Client: The binder covers a patch of strands and adjoining loops, rich in methionine and histidine, on the copper chaperone PCu(A)C from Pikeienuella.

The target sequence, possibly a single domain: MKLKLLAAAFAALLPMSAAADHSGHAAGDGAIMAVHPYAFATAATAKTGGAYVSLENHGPADRLVGVKSDVAAKVELHESLQEDGVMKMRAVEGLPLPEDGAIEMAPGGYHIMLMGLHRPLVEGESVPITLVFESGAELEVETPVKARGEMGGHADHSGHSGHSGMKKSD

The starting design, a 64-residue minibinder with three helices: GLSRRERRRFLRFLREMERHADDVDEYFRELIEEGYRVLRADNPELMLFIIQELLMIYWEKYHA

How should I read your answers?

Consultant: Every structure and binding effect here is computed, not measured. Each step makes substitutions in the binder and is compared with the reference, the best design so far.

Client: What does I51->F do? I51, in helix 3, rests against target M87.

Consultant: Predicted affinity decreases. F51 still meets M87, while binder W59 trades target R90 for M115. The bulkier ring may disturb how the helix sits.

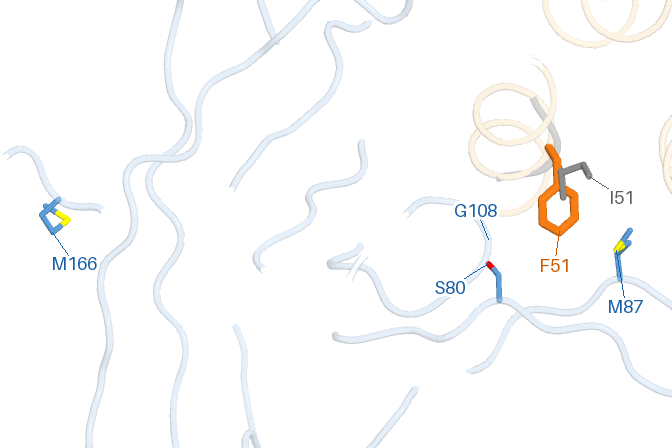
I51->F near target S80, M87 and G108, with the old side chain gray, the new one orange and target residues blue. The close-ups each come from a single predicted structure, whose polar contacts are dashed; the text goes by what most predictions agree on, which may be fewer bonds.

Client: And R9->A, in helix 1? R9 hydrogen-bonds to target Q82 and lies against M87.

Consultant: Predicted affinity is essentially unchanged. Alanine only grazes those residues, so the arginine's contacts seem dispensable.

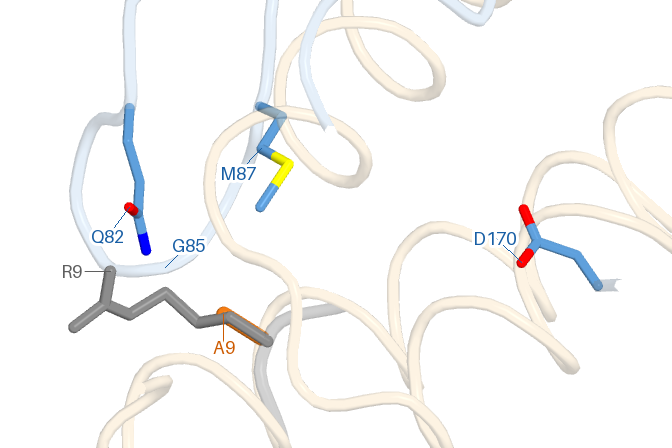
R9->A near target Q82, G85 and M87.

Client: What about F13->K/W59->V/E60->I? F13 touches target M87, W59 covers H78, M89, R90 and M113, and E60 hydrogen-bonds to T48 and touches M115.

Consultant: Predicted affinity decreases sharply, and no reliable binding arrangement emerges. Losing aromatic cover over the methionines is a plausible cause, but the substitutions cannot be judged separately.

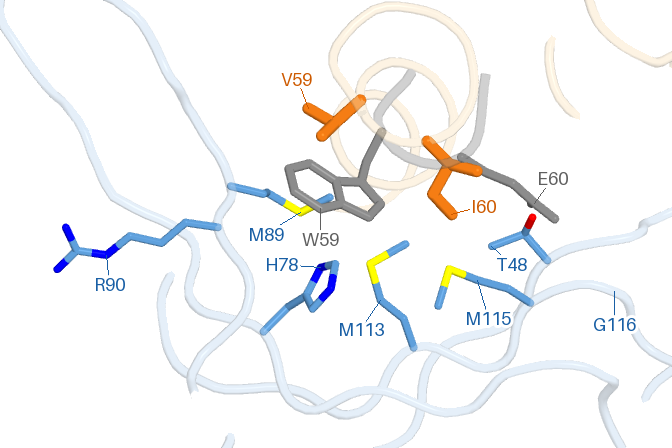
W59->V/E60->I near target T48, H78, M89 and M113.

Client: Suppose W59->S alone replaces that tryptophan over target H78, M89, R90 and M113?

Consultant: There is a large decrease in predicted affinity, again without a trustworthy placement. Small, polar serine presumably cannot replace a broad ring lying on histidine and methionine side chains.

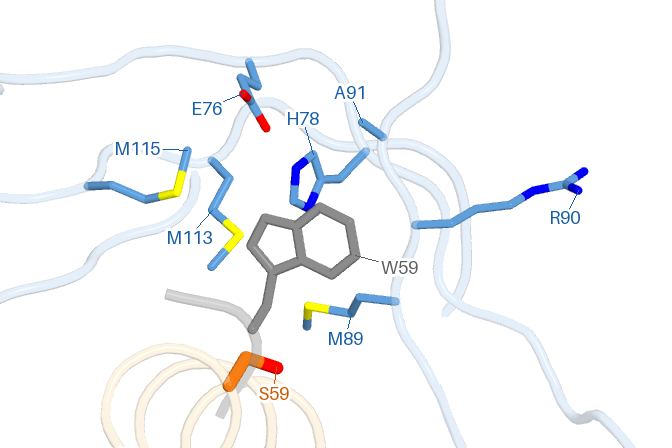
W59->S near target H78, M89, R90 and M113.

Client: How does R9->N/L46->M/F49->E fare? R9 contacts target Q82 and M87; in helix 3, L46 skims G149 and F49 lies against F40 and R148.

Consultant: Predicted affinity increases, making this the reference. N9 touches target G85, M46 reaches E150, and E49 meets F40 and P107. Binder E53 also gains a salt bridge to target R148. Acidic surroundings may suit that arginine, though no single substitution can take the credit.

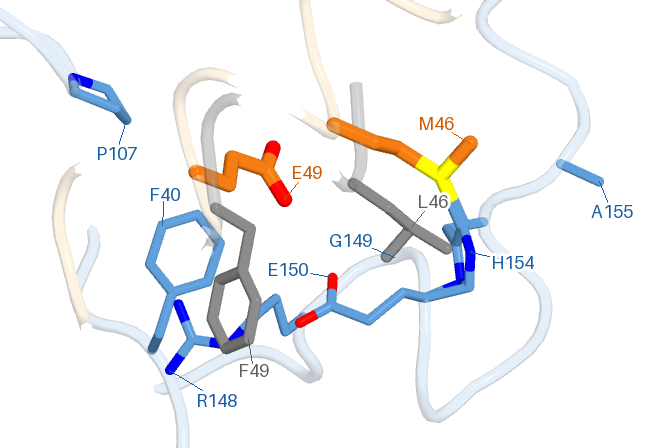
F49->E/L46->M near target F40, P107, R148 and E150.

Client: And L48->Q, where the leucine just brushes target P107?

Consultant: This one decreases predicted affinity. Q48 sits against P107 more fully, but a polar amide is probably a poorer partner for proline's nonpolar ring.

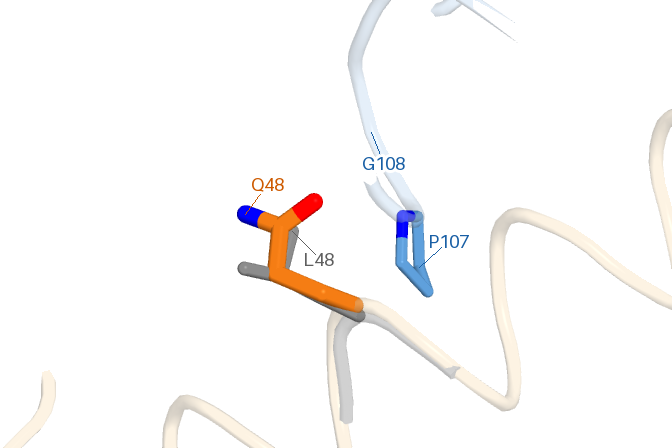
L48->Q near target P107 and G108, with the old binder overlaid on the new pose.

Client: What happens with N9->I? The asparagine touches target G85.

Consultant: Predicted affinity increases, and the reference now carries I9. It nestles against target Q82, G85 and M87, while binder R5 gains a hydrogen bond to Q82. A branched, nonpolar side chain likely fits this loop better than a short or polar one.

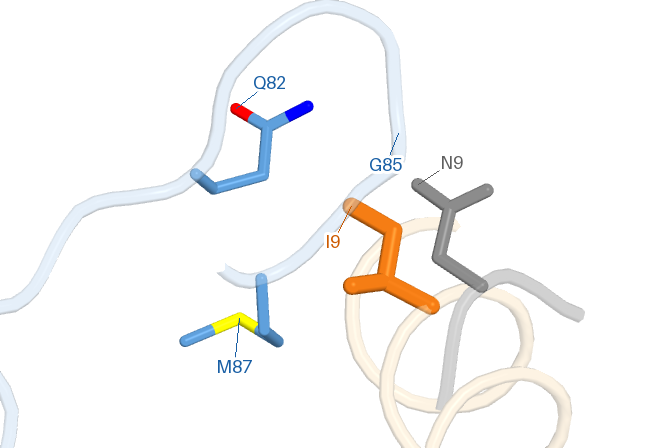
N9->I near target Q82, G85 and M87.

Client: Consider D25->E/E49->D/Q52->S. D25, in a loop, grazes target T45. E49 touches F40 and P107 and hydrogen-bonds to the G149 backbone. Q52 lies by P107 and hydrogen-bonds to S80, H111 and the G108 backbone.

Consultant: Predicted affinity decreases steeply. S52 keeps target P107 and G108 but loses S80 and H111. D49 gives up P107 and G149 while touching R148, and E25 still only grazes T45. Binder M56 also loses target G49. The shortened side chains probably cannot reach their partners, though neither is tested alone.

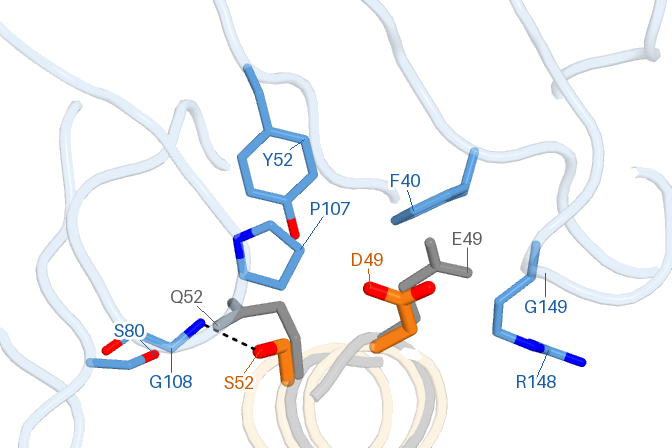
Q52->S/E49->D near target F40, S80, P107, G108 and G149.

Client: And R12->Y? R12 has only glancing contact with target D84 and G85.

Consultant: Predicted affinity stays about level, so the reference stands. Y12 merely skims target G85 and V86, apparently too peripheral to matter.

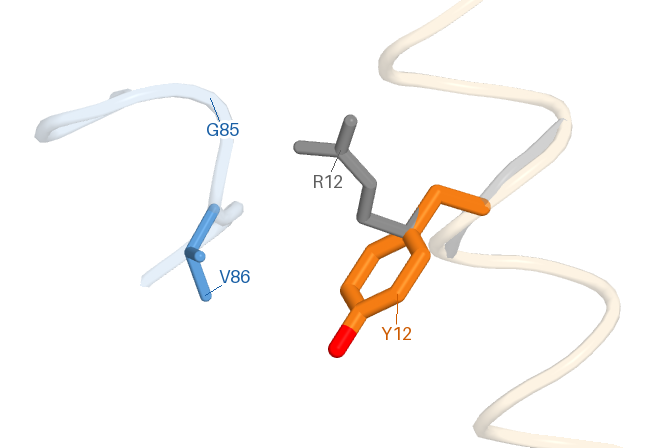
R12->Y near target G85 and V86, with the old binder overlaid on the new pose.

Client: What of V38->L/A41->E/E60->K? In helix 2, V38 touches target M151 and A41 has no lasting contact. E60 touches M115 and hydrogen-bonds to T48 and the G116 backbone.

Consultant: A large decrease in predicted affinity follows, with no dependable model of the complex. Lysine could be repelled by target K47, or the helix 2 substitutions could upset the binder's fold; the cause is unresolved.

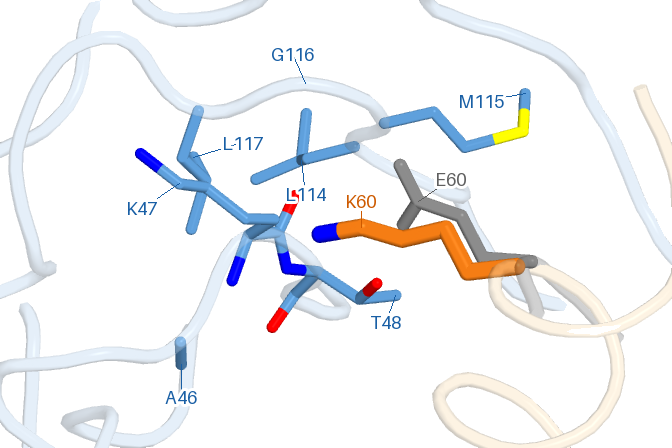
E60->K near target K47, T48, M115 and G116, with the variant overlaid on the earlier design's pose.

Client: How about L55->S? L55 leans on target M89.

Consultant: Predicted affinity decreases greatly. S55 still touches M89, but the binder shifts position. Leucine's nonpolar bulk seems necessary to seat helix 3 on this strand.

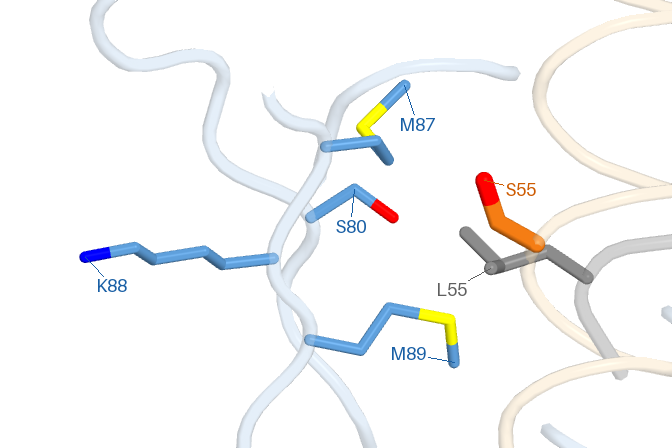
L55->S near target M87, K88 and M89.

Client: And E60->Y, replacing the glutamate that bonds to target T48 and G116 and touches M115?

Consultant: Predicted affinity increases, and Y60 enters the reference. Its ring lies against target K47, T48 and M115, and that packing apparently outweighs the lost hydrogen bonds. Elsewhere, target R148 regains a salt bridge with binder E34 and loses a hydrogen bond with binder Y27.

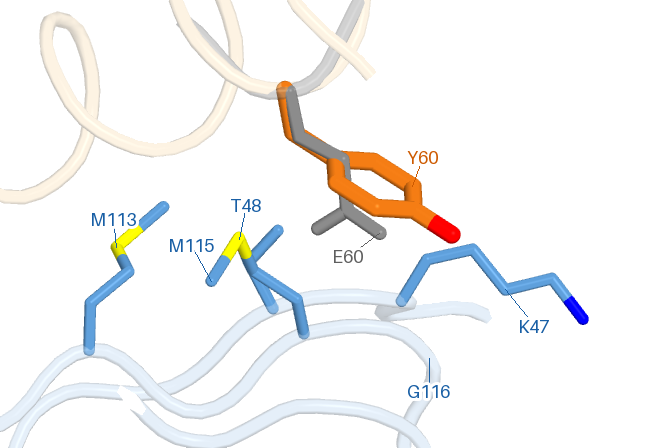
E60->Y near target K47, T48 and M115, with the old binder overlaid on the new pose.

Client: What does L11->E/F13->M/M56->T do? L11 has no stable target contact, F13 touches M87, and M56 spans G49, G50, M89 and M113.

Consultant: It decreases predicted affinity. E11 stays clear of the target and M13 keeps M87, but T56 retains only M113. The binder moves, losing contacts with target M87, R148 and M151, while I9 picks up target V86. Threonine may be too short to fill the space over the glycines, although the other substitutions could contribute.

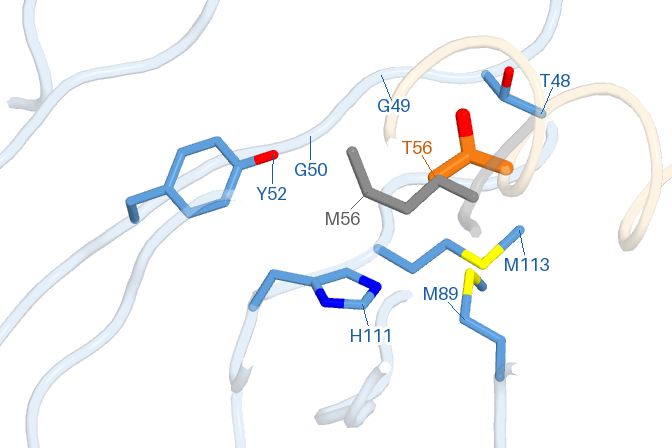
M56->T near target G49, G50, M89 and M113.

Client: And E34->L, at the salt bridge to target R148?

Consultant: Predicted affinity hardly changes, and E34 stays. The binder repositions, with L34 only brushing target M151. This salt bridge looks optional, perhaps because binder E53 can also pair with R148.

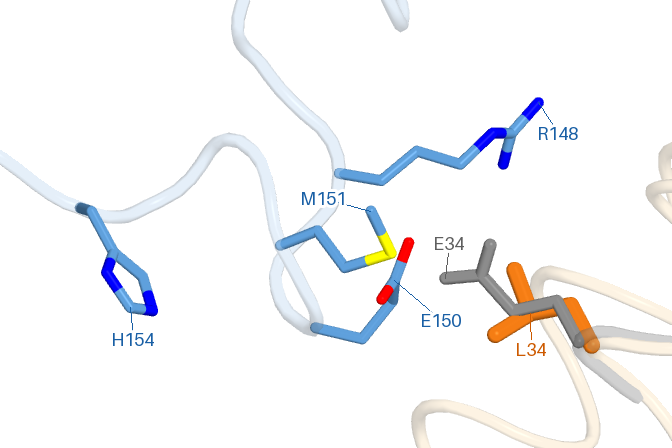
E34->L near target R148, E150 and M151.

Client: What about F13->I/E34->K/V38->A? These positions contact target M87, R148 and M151, respectively.

Consultant: Here predicted affinity decreases markedly. I13 keeps M87, but the binder shifts and its I9 and F10 lose that methionine. K34 finds no steady partner, and A38 scarcely reaches M151. Thinner nonpolar packing and a positive charge near R148 may both be responsible.

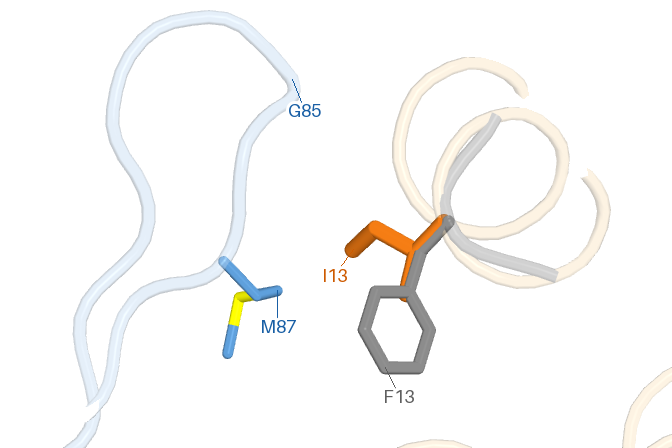
F13->I near target G85 and M87, with the old binder overlaid on the new pose.

Client: And R15->K? R15, in helix 1, makes no consistent target contact.

Consultant: Predicted affinity holds about steady, and R15 is retained. Lysine keeps the charge and likewise stays off the target.

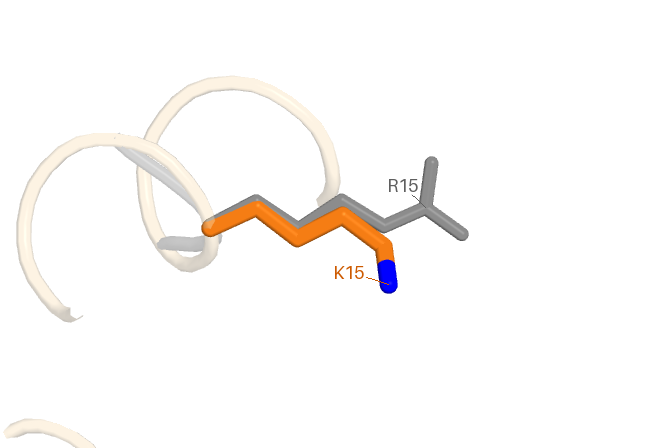
R15->K, with the old binder overlaid on the new pose and no target residue near enough to draw.

Client: Which design is best overall?

Consultant: The one carrying R9->I/L46->M/F49->E/E60->Y. Its predicted affinity is far higher than the starting design's, and its interface is modelled with confidence.

Its sequence: GLSRRERRIFLRFLREMERHADDVDEYFRELIEEGYRVLRADNPEMMLEIIQELLMIYWYKYHA

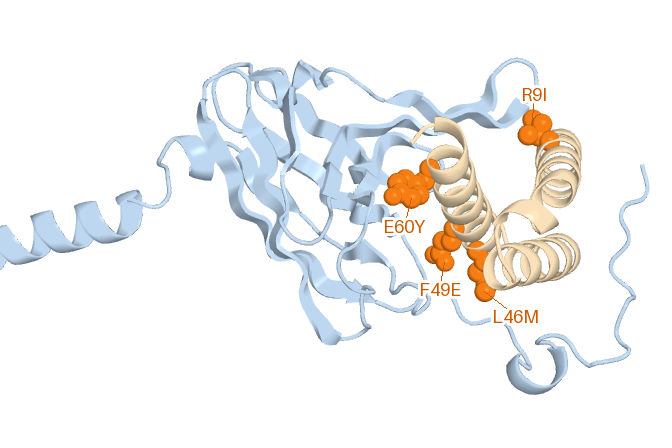
The whole final complex, with the target pale blue, the binder pale orange and side chains that differ from the start as orange spheres.

Client: So what does this target want from a binder?

Consultant: The predictions favor a helix that lays large side chains across the target's methionines: binder L55 by M87 and K88, W59 over H78, M89 and M115, and Y60 against K47, T48 and M115. They also favor nonpolar I9 and I51 at target M87, and L48 at P107.

Evidence from combined substitutions is less certain. It supports a long, flexible M56 over target G49 and G50, Q52 reaching S80 and H111, F13 on M87, M46 along the G149 to M151 loop, and E49 near R148. Binder positions 12 and 15 look tolerant, and 34 accepts leucine.

Avoid serine at binder positions 55 and 59, phenylalanine at 51 and glutamine at 48. Be wary of shortening 49, 52 or 56, and of lysine at 34 or 60, near the target's own positive charges.